Designing a minibinder for a bacterial secretin N-terminal domain-containing protein

Target sequence: ATRTFALRYENAAALVAVLRPMISPDNPISANPGNNTLVITDYADNLDRIARVIASVDTPAGMDTDVVKLQQGTAVDVAAMVS

Starting binder, the first reference: GPEEIAARAEELAEEQREALRELITERKDDPEIRAELIQKANTMTDDIMEFFRENRRTLRFLRRQFRIQTVVMKDLIEQANN

Co-folded model of the target and the binder:
């Protein structure tokens, strides 16, 4: 199966290197940097396990250098989510 | 400057390799499983360093990636049979 994971706090491209060993050797993992998303192909059971690891690392607690939130949205942009 | 940052990054990577080797050795008795996990850890470290250098990231970013690597390695150790 193939599953997509949108990251809130971590950089998807950076996580490819760290997550690759969890994935079967012949199966792909890639990142879409435009929307900060990982795309992973593996058996469903392994994807569930990978999802739990991603959830454990994609948290604000690990963002020592990247925490920059002044408003929701994140900035909200209310507008627009733009920033 | 950049030469000092690169040297410090290599030191961090070496510290990480040693830390993960120790972690794996303490938790897996089967030599074949230990060797496989150590190889995976070293490959992960190499790939993290390549990303760091190619994307001109900070040392703080690098430390964060190594912390995430440790979380992943703990999971891989739990999956491996003794």
């Amino acid at each position: 199966a193939t599953r997509t994971f949108a990251l809130r706090y971590e950089n998807a491209a950076a996580l490819v290197a760290v997550l690759r060993p969890m994935i079967s050797p012949d199966n792909p993992i890639s990142a879409n940097p435009g929307n900060n998303t990982l795309v992973i192909t593996d058996y469903a059971d392994n994807l569930d396990r990978i999802a739990r690891v991603i959830a454990s690392v994609d948290t604000p607690a690990g963002m020592d250098t990247d925490v920059v939130k002044l408003q929701q949205g994140t900035a909200v942009d209310v507008a627009a989510m733009v920033s | 400057g950049p030469e000092e940052i690169a040297a410090r990054a290599e030191e961090l990577a070496e510290e990480q390799r040693e830390a993960l080797r120790e972690l794996i050795t303490e938790r897996k008795d089967d030599p074949e499983i230990r060797a496989e996990l150590i190889q995976k850890a070293n490959t992960m470290t190499d790939d993290i360093m390549e990303f760091f250098r190619e994307n001109r990231r900070t040392l703080r970013f690098l430390r964060r990636q190594f912390r995430i690597q440790t979380v992943v390695m703990k999971d891989l150790i739990e999956q491996a049979n003794n």

All structures and outcomes here are computed predictions, untested by experiment.

1. Q: Is the Arg64Gln, Ile68Lys variant predicted to bind the target more strongly? A: No, it is predicted to bind far more weakly, with no reliable docking. In the reference's third helix, Arg64 forms a salt bridge with target Glu10, and Ile68 rests against target Glu10, Leu15, Val18 and Val57. Glutamine gives up the charge pair and lysine brings charge to a largely hydrophobic patch, so either could be responsible.

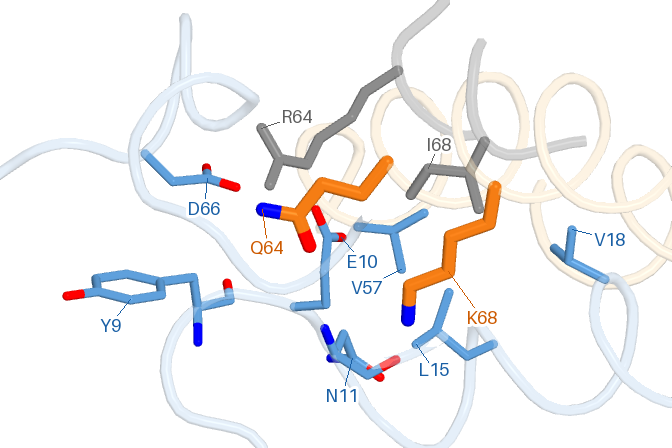
Arg64Gln and Ile68Lys overlaid on the reference pose near target Glu10, Leu15, Val18 and Val57, with old side chains gray, new ones orange and target residues blue. Dashes in these pictures mark polar contacts in a single prediction; the text follows the consensus of the predictions, so the two can differ.

2. Q: Is Arg60Lys with Arg64Ala deleterious to predicted binding? A: Yes, deleterious. Binder position 60 only grazes the target with either side chain. Ala64 keeps no stable contact, giving up the salt bridge to target Glu10 and a hydrogen bond to the backbone of target Gly62, which makes it the likelier cause.

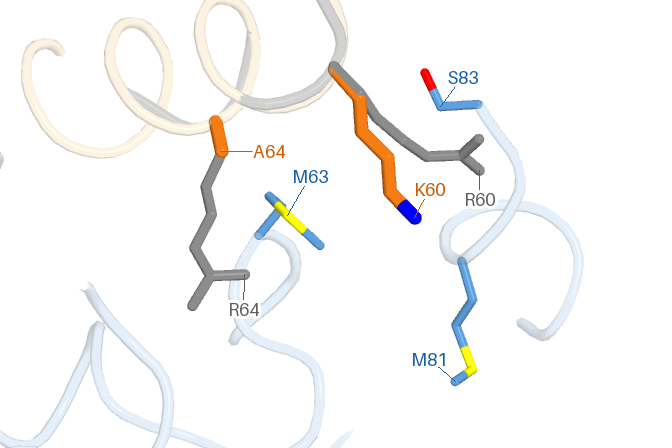
Arg60Lys and Arg64Ala in the variant's pose, with target Met63, Met81 and Ser83.

3. Q: Is Arg64Ile with Gln79Asp a predicted gain-of-affinity change? A: No, it greatly reduces predicted affinity. Ile64 still touches target Gly62, but its side chain can form neither a salt bridge nor a hydrogen bond. Asp79, late in the third helix, meets target Arg49 as glutamine did, pointing suspicion at position 64.

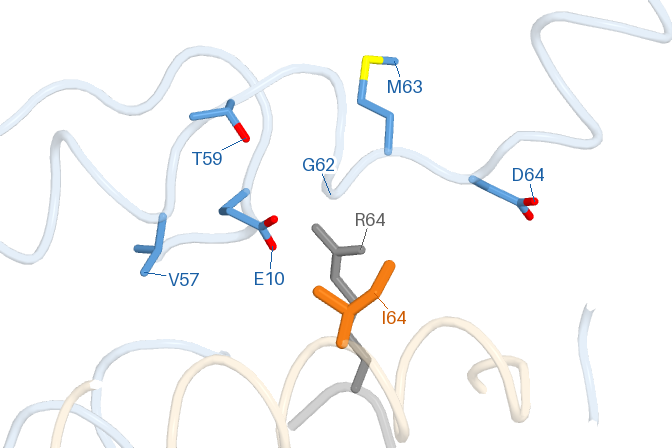
Arg64Ile with target Glu10, Gly62 and Met63.

4. Q: Are Arg60Lys and Val71Trp worth making together? A: Probably not; binding is predicted to fall steeply. Lys60 has no lasting contact. The binder's Val71 sits against target Val57, whereas tryptophan lies on target Val53, and binder Arg64 loses its packing on target Gly62 and Met63. The large ring may disturb how the third helix seats.

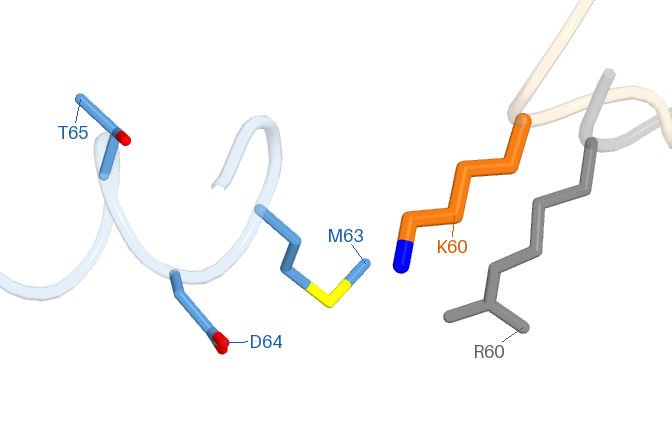
Arg60Lys with target Met63, Asp64 and Thr65.

5. Q: If Arg57Ser and Phe61Tyr were the only differences from the reference, would predicted binding remain the same? A: No, it would decrease. The binder's loop residue 57 loses a faint contact with target Asn11. Its third-helix Phe61 packs against target Ala14, while tyrosine merely skims target Glu10, Asn11 and Ala14. The added hydroxyl may spoil a close nonpolar fit.

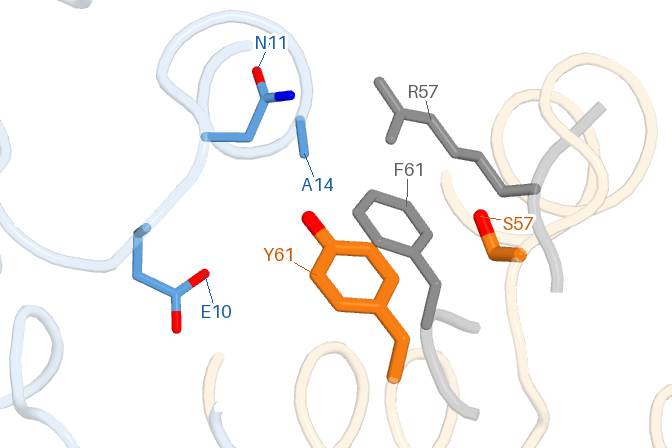
Phe61Tyr and Arg57Ser with target Glu10, Asn11 and Ala14.

6. Q: Is the Ile68Asn, Gln79Asp variant predicted to bind more strongly? A: No, far more weakly, and the model cannot place it with confidence. Small, polar asparagine is probably a poor substitute for isoleucine against target Leu15, Val18 and Val57. Asp79 has now appeared in two large predicted losses, so it cannot be cleared.

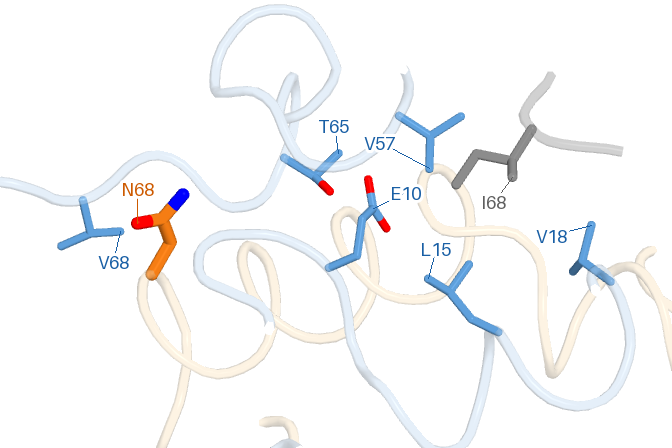
Ile68Asn overlaid on the reference pose, with target Glu10, Leu15, Val18 and Val57.

7. Q: Is Arg60Lys with Arg67Gln deleterious to predicted binding? A: No, it is predicted to be advantageous, and this variant becomes the reference. Lys60 just brushes target Met63, and binder position 67, also in the third helix, has no persistent contact before or after. Binder Arg64 gains a hydrogen bond to the backbone of target Val57, so the benefit may be indirect. Lys60 is evidently tolerable, which implicates its partners in variants 2 and 4.

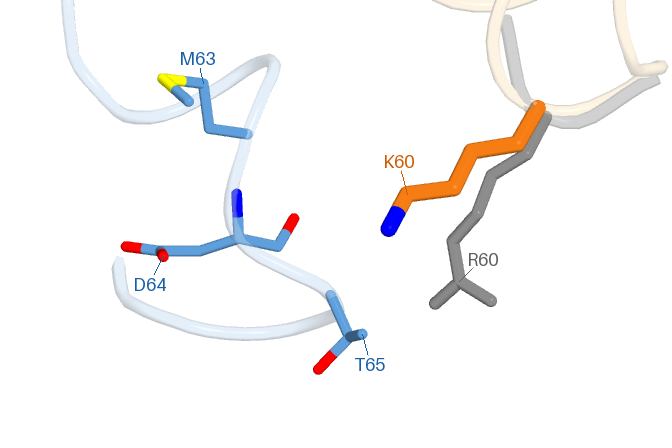
Arg60Lys with target Met63, Asp64 and Thr65.

8. Q: Is Val72Phe with Gln79Tyr a predicted gain-of-affinity change? A: No, predicted affinity drops sharply. The binder's Val72 contacts target Val18 and Met22, and phenylalanine adds target Leu19, Val53 and Ile54, while Tyr79 stays on target Arg49. However, the binder moves and its Leu76 leaves target Pro21. The extra bulk seems to win local contacts at the expense of overall fit.

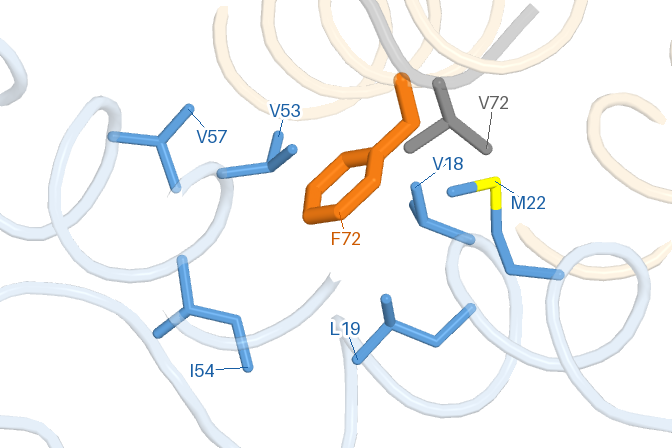
Val72Phe among target Val18, Leu19, Met22, Val53 and Ile54.

9. Q: Are Met44Thr and Phe66Leu worth adding? A: Probably, yes. A gain in binding is predicted, and both join Lys60 and Gln67 in the new reference. Thr44, in the second helix, retains methionine's contacts with target Val18 and Pro21, and third-helix position 66 stays off the interface. Binder Phe61 gains target Asn11 and binder Gln65 gains target Ala14, though binder Val72 loses target Val18. The helices may settle differently, but neither mutation can be credited alone.

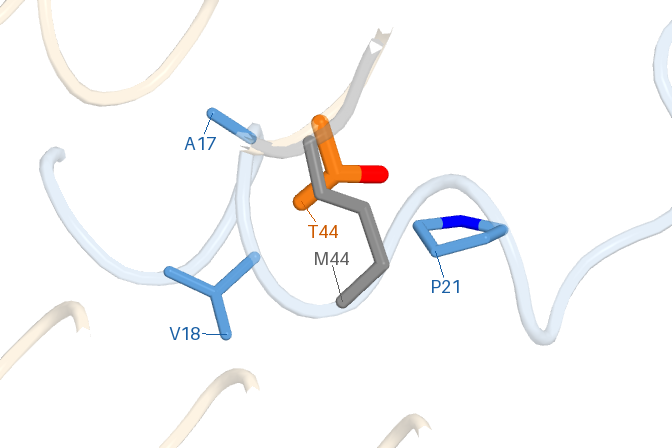
Met44Thr with target Ala17, Val18 and Pro21.

10. Q: If Phe51Leu and Gln65Asp were the only differences from the reference, would predicted binding hold steady? A: No, it would decrease greatly, leaving no dependable pose. The binder's second-helix Phe51 covers target Ala13 and Ala14, and its Gln65 also meets target Ala14. Both replacements are smaller and one is charged, so they may cover this nonpolar surface poorly.

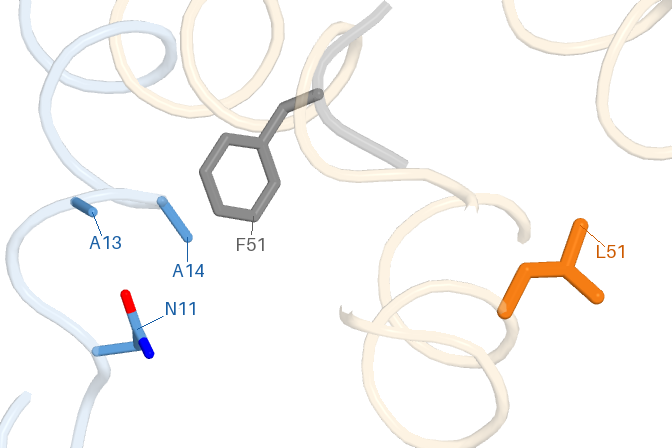
Phe51Leu overlaid on the reference pose, with target Asn11, Ala13 and Ala14.

11. Q: Is the Ile68Leu, Gln79Leu variant predicted to bind more strongly? A: No, far more weakly, with its placement uncertain. Leucine preserves the size and hydrophobicity of Ile68 but branches differently, suggesting that shape matters against target Leu15, Val18 and Val57. Leu79 may contribute by removing a polar neighbor of target Arg49.

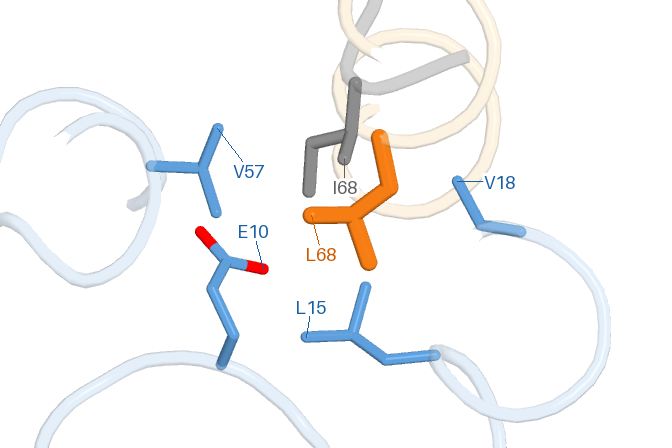
Ile68Leu overlaid on the reference pose, with target Glu10, Leu15, Val18 and Val57.

12. Q: Is Ile68Asp with Asp75Ser deleterious to predicted binding? A: Yes, severely, and no credible complex emerges. Asp68 would put negative charge on the hydrophobic patch and beside target Glu10. The reference's Asp75, further along the third helix, touches target Val53 and forms a salt bridge with target Arg49, which serine cannot do. Both changes are plausible causes.

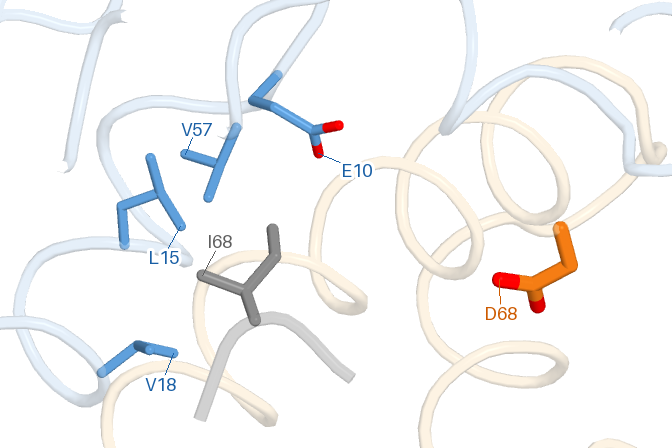
Ile68Asp overlaid on the reference pose, with target Glu10, Leu15, Val18 and Val57.

13. Q: Is Thr44Ser with Lys60Arg a predicted gain-of-affinity change? A: No, it greatly reduces predicted affinity, and docking becomes unreliable. Lys60 only grazes target Asp64, and the starting binder accommodated arginine there. Serine lacks the nonpolar carbon that threonine or methionine can offer target Val18 and Pro21, but the contacts do not fully explain so large an effect.

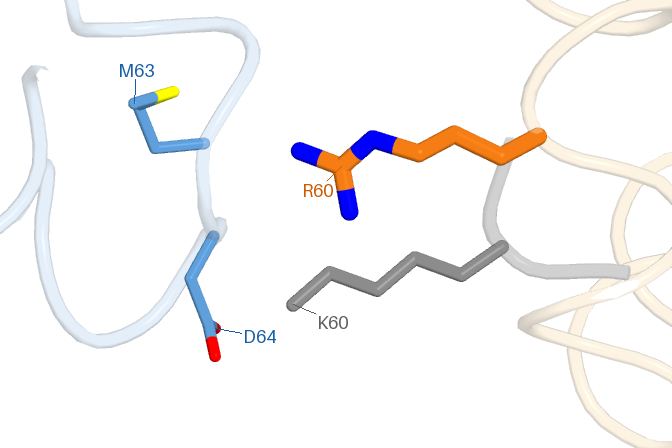
Lys60Arg overlaid on the reference pose, with target Met63 and Asp64.

14. Q: Would Gln69Asp and Asp75Gly be worthwhile? A: Probably not; binding is predicted to fall a long way, with no well-defined pose. Gly75 removes the salt bridge to target Arg49 and may loosen the helix. Asp69 puts charge where the binder's glutamine lightly touches hydrophobic target Val18.

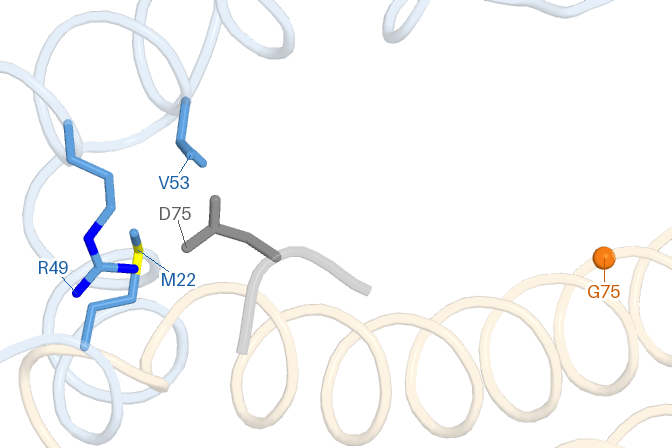
Asp75Gly overlaid on the reference pose, with target Met22, Arg49 and Val53.

15. Q: If Ile48Leu and Gln69Glu were the only differences from the reference, would predicted binding remain the same? A: No, it would plunge, and the binder finds no convincing position. Its Ile48 packs against target Val18 from the second helix, while its Gln69 skims the same residue from the third. Altered branching or a new charge could upset this junction.

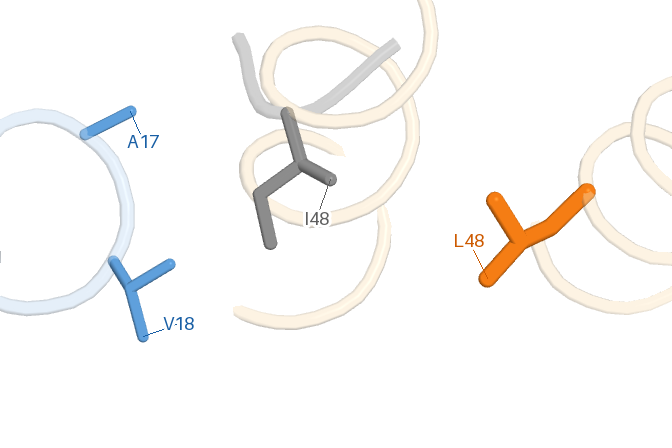
Ile48Leu overlaid on the reference pose, with target Ala17 and Val18.

16. Q: Is the Asp47Met, Arg57Thr variant predicted to bind more strongly? A: No, it appears comparable in the model, and neither mutation is kept. Second-helix Met47 packs on target Ala17, which aspartate only brushes, while Thr57 loses a slight contact with target Asn11. These peripheral changes may be minor or may cancel.

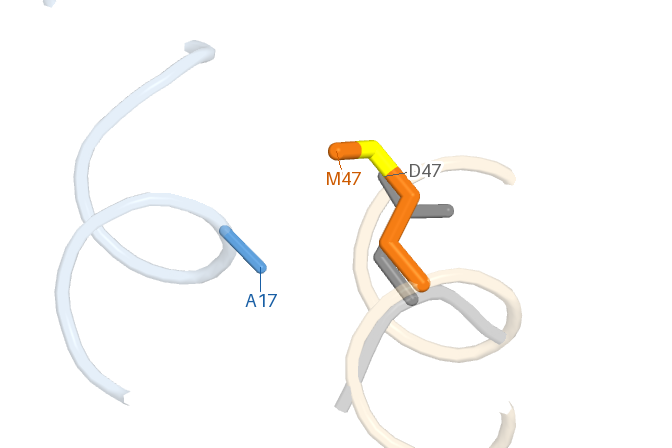
Asp47Met with target Ala17.

17. Q: Is Ile68Leu with Asp75Trp deleterious to predicted binding? A: Yes, strongly. Leu68 retains only target Val57 from isoleucine's contacts. Trp75 lies against target Met22, Arg49 and Val53 but cannot form the salt bridge. The binder shifts, parting its Phe61 from target Asn11 and its Gln65 from target Ala14. The added nonpolar surface apparently does not compensate.

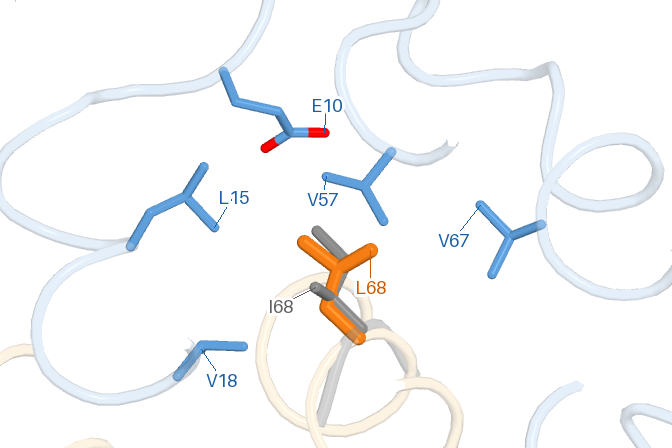
Ile68Leu in the variant's pose, with target Glu10, Leu15, Val18 and Val57.

18. Q: Is Thr44Met with Ile68Asn a predicted gain-of-affinity change? A: No, predicted affinity is much reduced. Asn68 hydrogen-bonds to target Glu10 and touches target Val57, but abandons target Leu15 and Val18. In the displaced pose, Met44 keeps only target Pro21, and binder Arg64 loses its hydrogen bond to target Val57. Since earlier references carried Met44, asparagine is the stronger suspect.

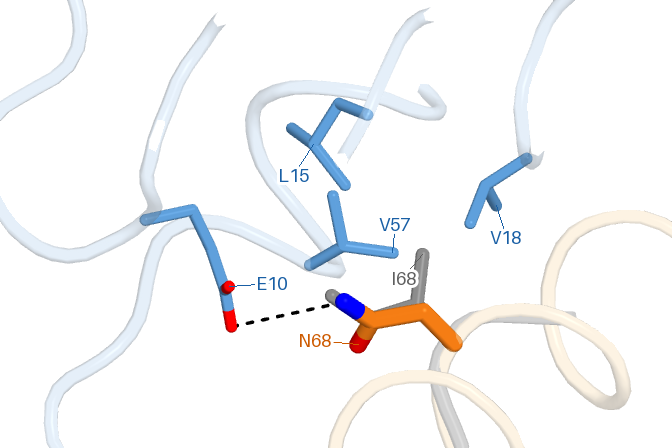
Ile68Asn in the variant's pose, with target Glu10, Leu15, Val18 and Val57.

19. Q: Are Phe61Leu and Asp75Gln worth making? A: Probably not; a large fall in binding is predicted, without a trustworthy pose. Leu61 removes the ring lying on target Asn11 and Ala14, and neutral Gln75 cannot pair charges with target Arg49. Both ends of the interface may suffer.

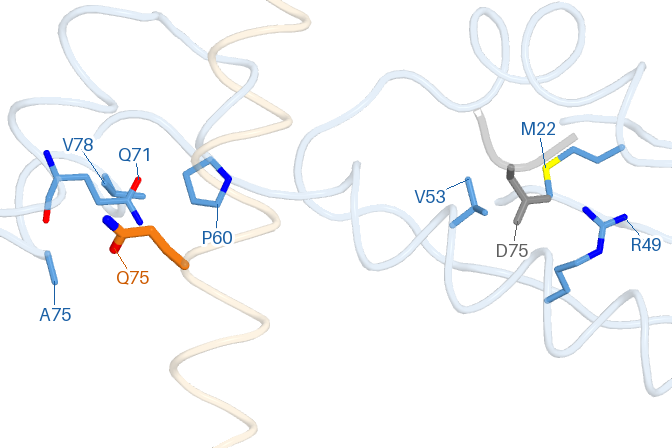
Asp75Gln overlaid on the reference pose, with target Met22, Arg49 and Val53.

The best design is variant 9, which carries Met44Thr, Arg60Lys, Phe66Leu and Arg67Gln. It is confidently docked and predicted to bind better than the starting binder.

Final sequence: GPEEIAARAEELAEEQREALRELITERKDDPEIRAELIQKANTTTDDIMEFFRENRRTLKFLRRQLQIQTVVMKDLIEQANN

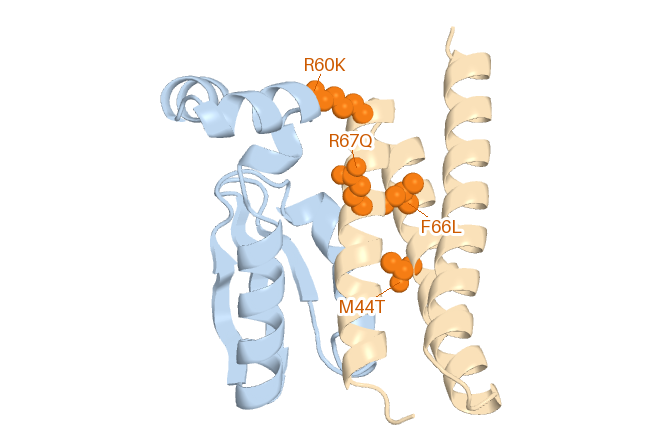
The final complex, with the target pale blue, the binder pale orange and side chains that differ from the start as orange spheres.

The predictions favor a closely fitted nonpolar center. Binder Ile68 covers target Leu15, Val18 and Val57, flanked by compact valines at 71 and 72, with Leu76 on target Pro21 and Met22. From the second helix, Thr44 and Ile48 meet target Val18. Binder Phe51 and Phe61, helped by Gln65, cover the target's Ala14 region. Charge pairs are favored on either side, binder Arg64 with target Glu10 and binder Asp75 with target Arg49, which binder Gln79 also touches.

Because mutations come in pairs, individual preferences remain inferences. The predictions argue against removing either salt bridge, putting polar residues or even leucine at binder position 68, adding aromatic bulk at 71 or 72, replacing either interface phenylalanine, and placing acidic residues at 65 or 69. Both predicted gains leave the central residues intact and come largely from changes at or beyond the edge of the interface.